Antibody Fv variants against a peptidyl-prolyl cis-trans isomerase

A lone tryptophan, set among tyrosines, phenylalanines and aliphatic side chains, marked the binding site on this peptidyl-prolyl cis-trans isomerase. A loop rich in glycine and proline formed another part of the site. All effects on binding described here, like the structures behind them, were predicted by computation and not measured.

Target sequence: MTELIIEDINLGTGDEAKAGQEVTVHYTGWLLDGGQKFDSSKDRNQSFSFPLGAGHVIKGWDQGVQGMKVGGVRKLTIPANLGYGARGAGGVIPPNATLVFEVELLAVN

Starting antibody Fv: VH: QVQLVQSGAEVKKPGSSVKVSCKASGGDFKRQAISWVRQAPGQGLEYLGEVWPMWDLTNYNKKFKGRVTITADKSTSTAYMELSSLRSEDTAVYYCARETVRPPRLKDERFYWGQGTMVTVSS VL: DVVMTQSPLSLPVTLGQPASISCRSSQSLLDGDGDSDLNWFQQRPGQSPRRLIYKASIRDSGVPDRFSGSGSGTDFTLKISRVEAEDVGVYYCMQSLEAILTFGQGTKLEIK

Predicted structure:
């Protein structure tokens, strides 16, 4: 698979996330193959903020979070070419992994 | 702050094996990649392989596959590198190094090295 | 495997003068984000290596601004604007695009 798959679990009703804005989310991430959870911001009780569209996160996130509205939840299925590719990531993401995230948009600033 | 403390220097005979330990303190050991790199006297750096404790995954440099075994013990936060069938050209300082990234972020955390373990192979 | 080639291998420099080290890879190091996965390490005599630069041009935390990296794809340069006595050591480039990490041969910097 080479394309980002975006599925809205819940549509939000608040402000829309656009490139250039700082967004705040909760997320949970899994490996598609085998379904193993590798992280959740909810497990740490700490939301995650980043500048959308700025290359601070993997491409699948910079593309997939755009257009979310505050209060919404999106499922992102991210192929390796929009994730961490052949190298993987820091002992957590294996080489060539397809990733699944559930992302809840909490705020846009 | 993450620290990597390696086991002490070893003197070994040709044909034997050596096992070097690398104890990590600080941080979350299971989410770290522990890599092994060696440096023969007066020579450059050479990658041997790595272990990913979270998934019990290993990757080996093909040059050393078959002689190198890299493992991790999550209960003690310790990685091990074992090199078998030692030769004089295996005399080197062996380093462990750690890297980590917390997805979905792209930016690496700091890349830390252990202090090194001298392994001398002589008859 | 990706072959990394450094030049020069020996670099005597007068204190206070600039130094420049070249690194070339056998294939492009551009990742999917358009960053070059090229790292520079410094190894002072008797010490473990220390990362100076990652992604070709980003200084690691605590690295003096007299160190800078440049280049993209296959050709990269580490520059030291004014060499100080503490800069003596061996400098290595390393690619981290592929799973098997590979290093350049090293450039020994010394004060002449």
């Amino acid at each position: 698979m080479t394309e980002l798959i975006i599925e809205d679990i819940n549509l939000g009703t608040g402000d829309e996330a656009k490139a250039g804005q700082e967004v705040t989310v909760h997320y949970t991430g899994w490996l598609l193959d085998g379904g193993q959870k590798f992280d959740s911001s909810k497990d740490r009780n700490q939301s995650f903020s980043f500048p959308l569209g700025a290359g601070h996160v993997i491409k699948g996130w910079d593309q997939g979070v755009q257009g979310m509205k505050v209060g919404g939840v999106r499922k992102l299925t991210i192929p390796a070419n929009l994730g961490y590719g052949a190298r993987g990531a820091g002992g957590v993401i294996p080489p060539n992994a397809t990733l699944v995230f559930e992302v809840e948009l909490l705020a846009v600033n | 702050q993450v620290q990597l403390v390696q086991s002490g220097a070893e003197v070994k005979k040709p044909g034997s094996s050596v096992k070097v330990s690398c104890k990590a303190s600080g941080g979350d050991f299971k989410r770290q990649a522990i890599s092994w790199v060696r440096q023969a006297p007066g020579q450059g750096l050479e990658y041997l392989g790595e272990v990913w404790p979270m998934w019990d995954l290993t990757n080996y440099n093909k040059k050393f596959k078959g002689r190198v075994t890299i493992t991790a013990d999550k209960s003690t936060s310790t990685a091990y590198m074992e090199l078998s069938s030692l030769r004089s050209e295996d005399t080197a300082v062996y380093y462990c190094a750690r890297e980590t990234v917390r997805p979905p972020r792209l930016k690496d955390e700091r890349f830390y090295w252990g202090q090194g373990t001298m392994v001398t192979v002589s008859s | 495997d990706v072959v990394m080639t450094q030049s020069p291998l020996s670099l005597p420099v007068t204190l206070g003068q600039p130094a420049s080290i070249s690194c070339r890879s056998s294939q492009s190091l551009l990742d999917g984000d358009g960053d070059s996965d090229l790292n520079w390490f410094q190894q002072r005599p008797g010490q473990s290596p220390r990362r100076l630069i990652y992604k070709a041009s980003i200084r690691d935390s605590g690295v003096p601004d007299r160190f800078s990296g440049s280049g993209s794809g296959t050709d990269f340069t580490l520059k030291i604007s004014r060499v100080e006595a503490e800069d003596v050591g061996v400098y290595y480039c390393m690619q981290s695009l592929e799973a098997i990490l590979t290093f350049g041969q090293g450039t020994k910097l010394e004060i002449k």

Binder residues are marked VH or VL, and residues without a chain label belong to the target. Numbering is sequential along each chain and follows no antibody scheme.

In the starting design, CDR-H3 reached toward target W61 and its aromatic neighbours, CDR-H2 lay along the target loop from G91 to P95, and CDR-L1 met target K59. This design was the first lead, and each variant was made from the current lead and compared with it.

1. VH W52->M, in CDR-H2, gave stronger predicted binding. The tryptophan had rested against target G91, I93, P94 and P95, whereas the methionine kept only G91 and P94. Elsewhere, VL D33 gained a hydrogen bond to the backbone of target K59. A flexible nonpolar chain may have fitted this loop more easily than a rigid indole, letting the Fv settle differently. The variant became the current lead.

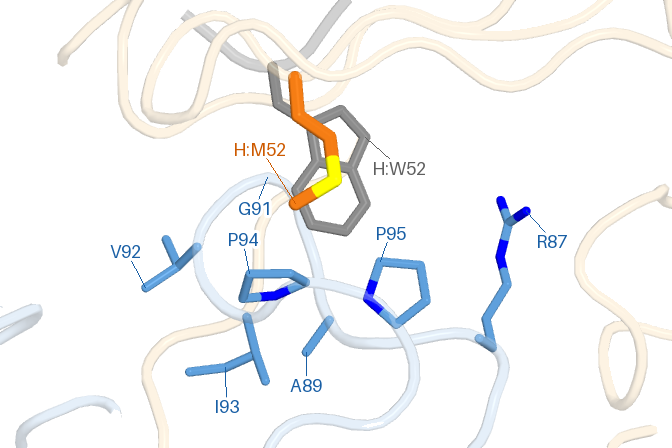
VH W52->M beside target G91, I93, P94 and P95, with the old side chain in gray, the new one in orange and target residues in blue. Throughout, dashed lines are the polar contacts of just the one model drawn; the description keeps to bonds found in a majority of the models.

2. VH R102->F, in CDR-H3, ranked lower than the current lead. The arginine had packed against target R44 despite their shared positive charge, while the phenylalanine found no lasting contact with the target. Any relief of repulsion apparently failed to make up for losing a long polar side chain at this charged part of the site. The arginine was retained.

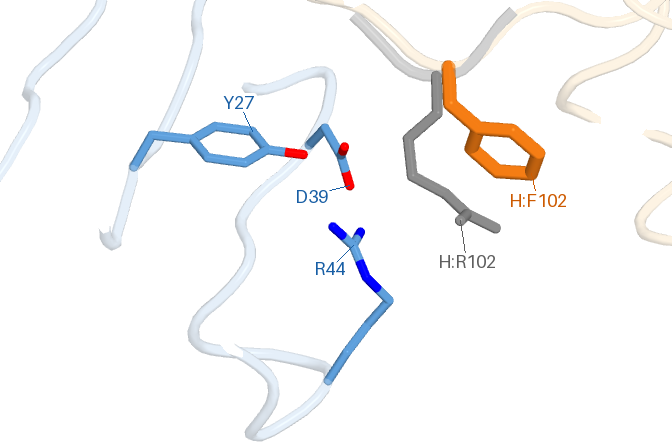
VH R102->F with target Y27, D39 and R44.

3. VL E98->M, in CDR-L3, left predicted binding about the same. The glutamate had only grazed target R87, and the methionine lay against A86. VL L97 gained a backbone hydrogen bond with target R87 and VH R31 gained packing against D39, but VH P104 lost touch with F101. These shifts brought no net benefit, and the edit was not carried forward.

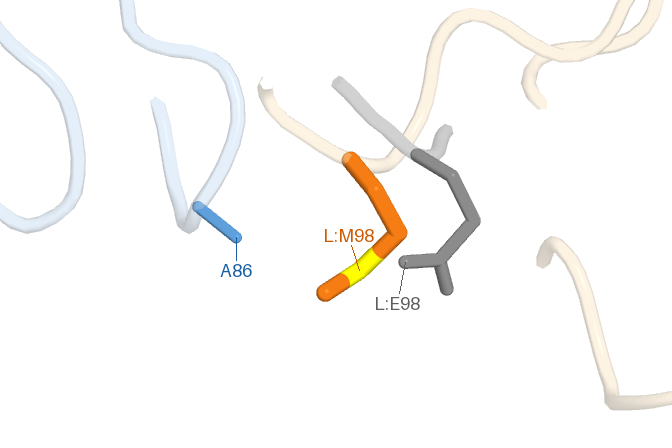
VL E98->M next to target A86.

4. With VH R31->K, in CDR-H1, the variant underperformed in silico. The arginine had hydrogen-bonded to the backbone of target F38 and leaned on V92. The lysine preserved the charge and the V92 contact, but exchanged the F38 bond for one between its own backbone and that of target G91. That exchange alone did not clearly explain the decline. The current lead stood.

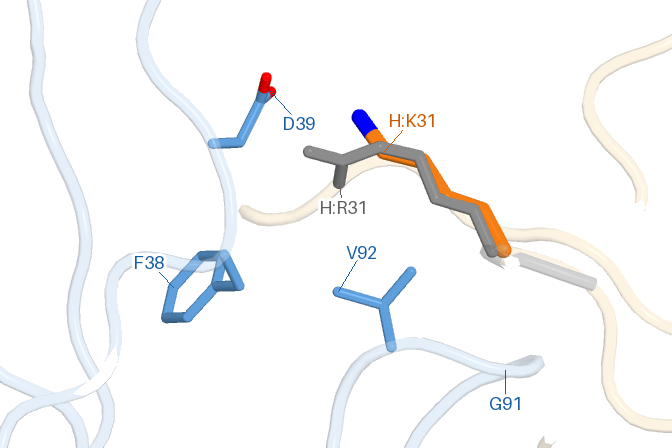
VH R31->K with target F38, D39, G91 and V92.

5. VH P103->Q, in CDR-H3, made predicted binding far weaker. Like the proline, the glutamine contacted target F38, Y84, V92 and I93, and its backbone hydrogen-bonded to Y27. The losses fell on its neighbours, as VH R102 stopped packing against target R44, VH P104 against F101 and VH L106 against H56. Proline restricts backbone rotation, so its ring probably held the loop in a shape that seated those residues together. The edit was dropped.

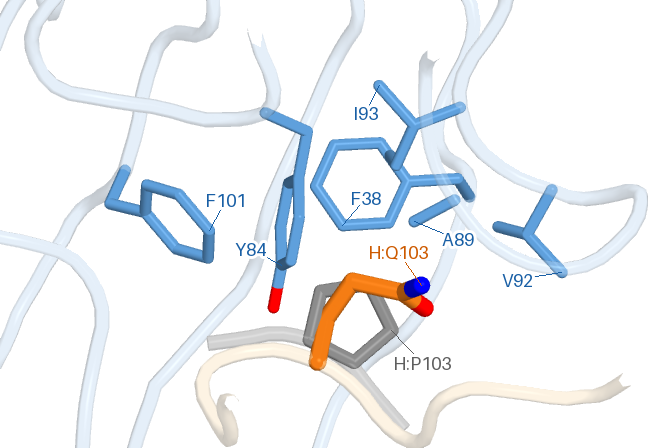
VH P103->Q among target F38, Y84, V92, I93 and F101.

6. VL G34->Q, in CDR-L1, ranked about level with the current lead. The glycine had made only glancing contact with target K59, and the glutamine had no consistent partner. The added side chain seemed to be accommodated without contributing to the interface, and the glycine stayed.

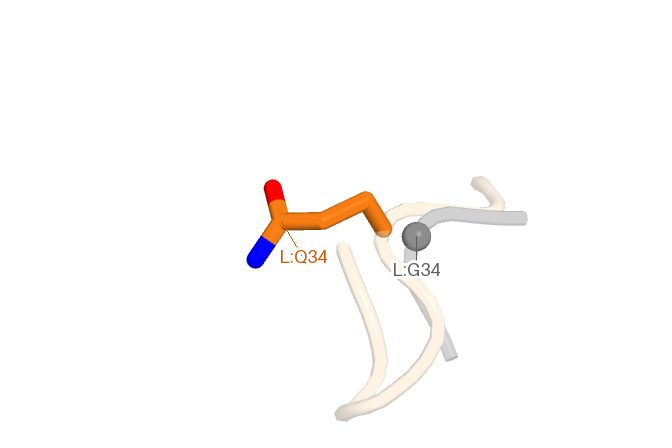
VL G34->Q, with no target residue near enough to be drawn.

7. VH P103->H ranked far lower. The histidine held none of the proline's contacts, losing both the backbone hydrogen bond to target Y27 and the packing against F38, Y84, V92 and I93. The disruption reached CDR-H2, where VH M54 and VH W55 lost their packing against target V92, and VH R102 no longer sat near R44. A larger, polar ring without proline's backbone restraint probably changed how the Fv sat on the target. The current lead was kept.

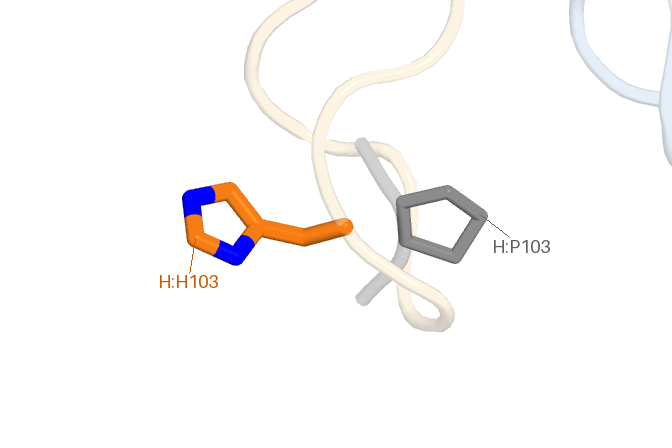
VH P103->H, with the old binder laid onto the new pose and no target residue near enough to be drawn.

8. VL D33->N, in CDR-L1, made predicted binding far stronger. The aspartate had hydrogen-bonded to the backbone of target K59, and the asparagine bonded to the backbones of both K59 and G83. The side chains are nearly the same size, but an amide can donate hydrogen bonds as well as accept them, whereas a carboxylate only accepts and is costlier to remove from water. That likely suited a patch of exposed target backbone, even with a lysine nearby. This variant became the current lead.

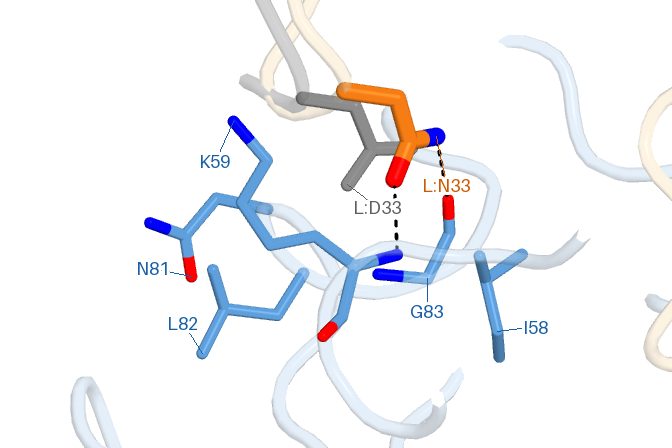
VL D33->N with target I58, K59, N81, L82 and G83.

9. After VH M52->N, predicted binding was weaker. In the current lead, the methionine lay along target G91, V92, I93 and P94. The asparagine touched only G91, to whose backbone it also hydrogen-bonded. The new bond apparently could not replace the nonpolar coverage that the longer side chain gave this loop, and the methionine was retained.

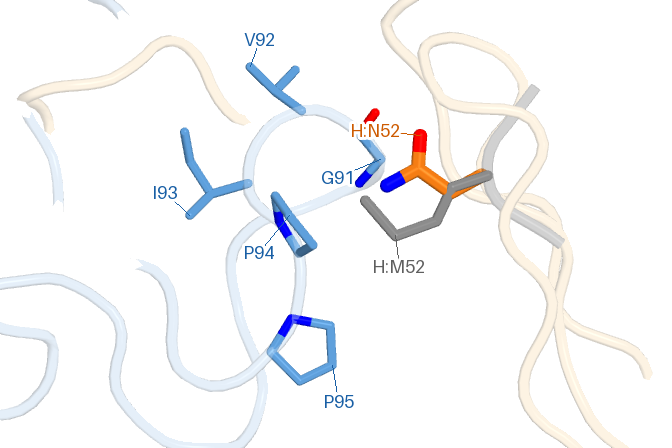
VH M52->N beside the target loop from G91 to P95.

10. VL L97->F, in CDR-L3, made no appreciable difference in silico. Leucine and phenylalanine alike only brushed target A86 and R87, and VH P104 lost its packing against I58. At the rim of the interface, a larger hydrophobic group seemed to have little surface to bury. The edit was not kept.

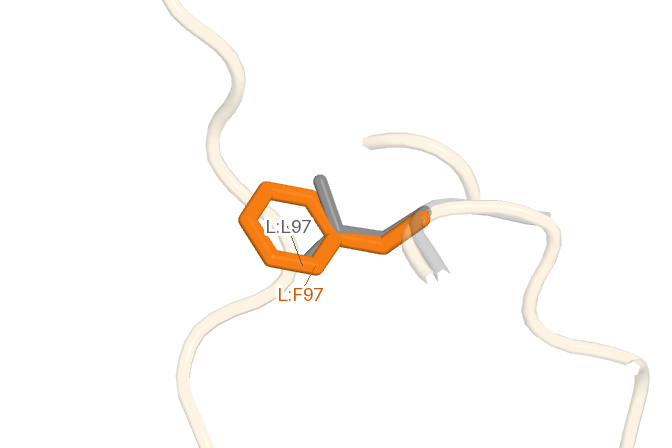
VL L97->F, with no target residue close enough to appear.

11. VL D35->Y, in CDR-L1, outperformed the current lead in silico. The aspartate had formed no stable contact, while the tyrosine lay against target G55 and hydrogen-bonded to its backbone. Glycine leaves the main chain accessible, which plausibly suited a flat ring with a polar tip and a longer reach. The gain came even though VH R102 lost a salt bridge it had been making with target D39 and VH L106 lost packing against H56. The variant took over as the current lead.

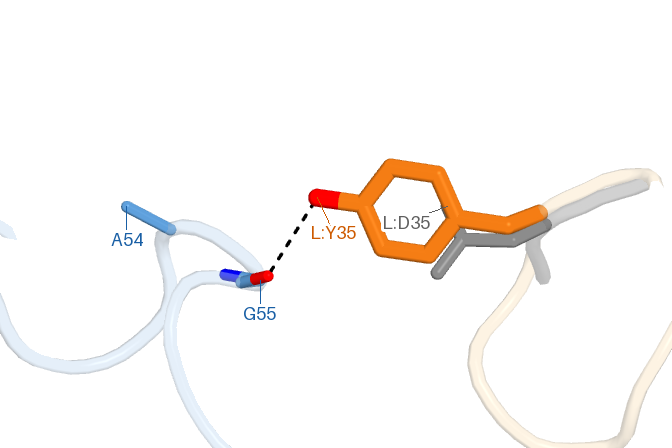
VL D35->Y with target A54 and G55.

12. VH R31->E left the ranking essentially unchanged. The glutamate stayed against target V92 but gave up the arginine's hydrogen bond to the F38 backbone and its salt bridge with D39. Meanwhile VH R102 formed a salt bridge with D39, which may have compensated. No such replacement had appeared with lysine at VH 31, a possible reason why the charge reversal fared better than that conservative edit. The arginine remained.

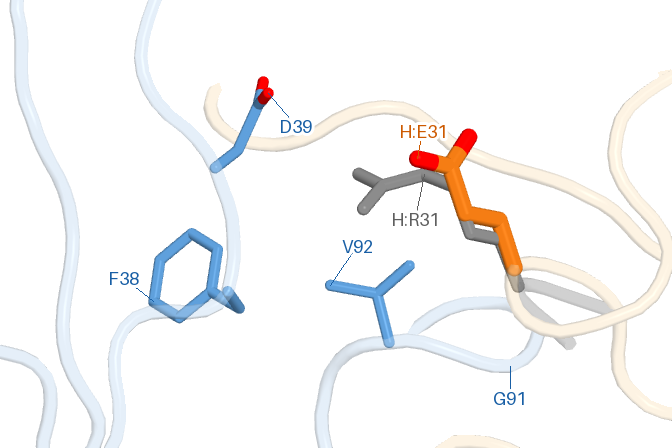
VH R31->E near target F38, D39, G91 and V92.

13. VH P104->I, in CDR-H3, underperformed by a wide margin in silico. The proline had nestled among target Y27, F48, V57, I58, W61 and F101, with its backbone hydrogen-bonded to I58 and Y84. The isoleucine kept those bonds but lost packing against F48 and I58. VH P103 also lost its bond to target Y27, and VH R102 parted from R44. New contacts from VH R31 to G91, VH P103 to D39 and VH L106 to H56 did not compensate. The pocket appeared to need proline's compact ring more than hydrophobic bulk, and the edit was dropped.

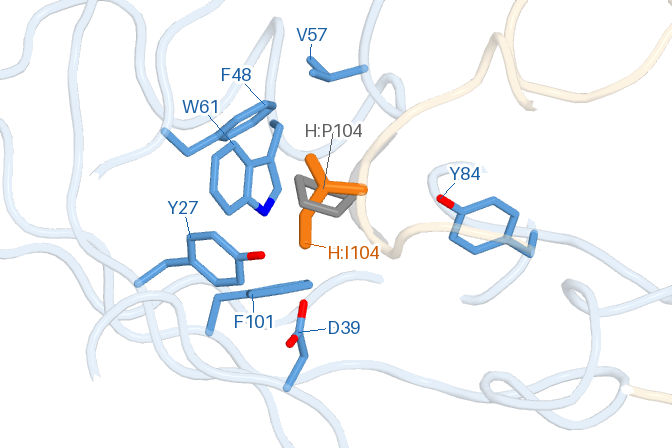
VH P104->I among target Y27, F48, V57, W61, Y84 and F101.

14. VH Q32->H, in CDR-H1, performed on a par with the current lead in silico. Both side chains merely skimmed target G90 and G91, suggesting that neither contributed much to the interface. The glutamine stayed.

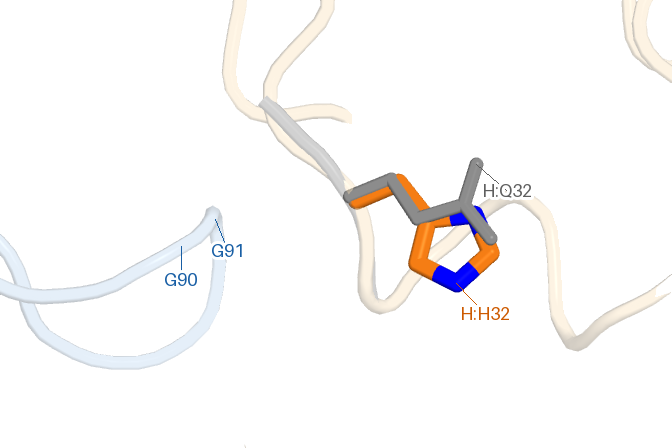
VH Q32->H beside target G90 and G91.

15. With VH P104->L, predicted binding was far weaker. The leucine still touched target Y27, F48, W61 and F101 and kept the backbone bond to Y84, but lost packing against V57 and I58 and the backbone bond with I58. VH P103 lost its bond to target Y27 and its packing against Y84, while VH R31 gained a backbone bond with G91 and VH L106 packed against H56. As with isoleucine, a larger side chain on a less restrained backbone probably unseated the loop tip. The proline was retained.

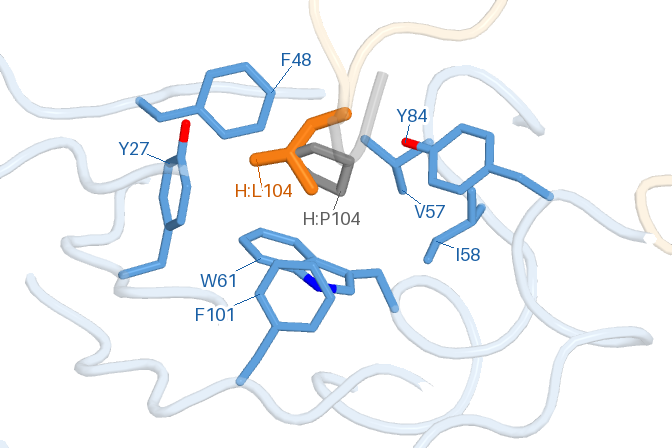
VH P104->L among target Y27, F48, V57, I58, W61, Y84 and F101.

The best design overall was variant 11, which carried VH W52->M, VL D33->N and VL D35->Y. It ranked far higher than the starting design, and its interface was predicted with confidence.

Final antibody Fv: VH: QVQLVQSGAEVKKPGSSVKVSCKASGGDFKRQAISWVRQAPGQGLEYLGEVMPMWDLTNYNKKFKGRVTITADKSTSTAYMELSSLRSEDTAVYYCARETVRPPRLKDERFYWGQGTMVTVSS VL: DVVMTQSPLSLPVTLGQPASISCRSSQSLLDGNGYSDLNWFQQRPGQSPRRLIYKASIRDSGVPDRFSGSGSGTDFTLKISRVEAEDVGVYYCMQSLEAILTFGQGTKLEIK

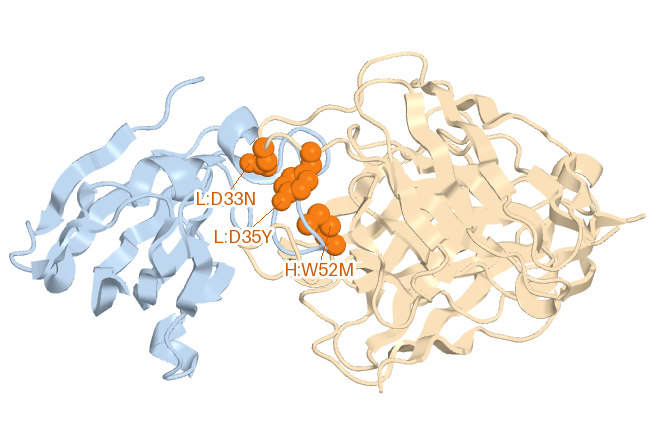
The whole final complex, with the target in pale blue, the binder in pale orange and the side chains that differ from the start as orange spheres.

Above all, the predictions favored keeping the prolines at VH 103 and VH 104. They filled the aromatic pocket around target W61 and presented their backbone to Y27, I58 and Y84. Every replacement tried, polar at VH 103 or aliphatic at VH 104, ranked far lower and disturbed neighbouring contacts.

Around that core, the predictions favored side chains suited to exposed target backbone and nonpolar loop surface. These were a neutral amide at VL 33 for K59 and G83, a tyrosine at VL 35 for G55, and a flexible hydrophobic chain at VH 52 for G91 to P94. The final model also placed VH W55 against target V92 and P94 and paired VH E50 and VH E99 with target R87, although no variant tested those positions.

Besides replacing either proline, the edits to avoid on this computed evidence were a bulky aromatic or short polar residue at VH 52, phenylalanine for the arginine at VH 102, and lysine for the arginine at VH 31, where glutamate was tolerated. The edits tried at the peripheral positions VH 32, VL 34, VL 97 and VL 98 left predicted binding about where it was.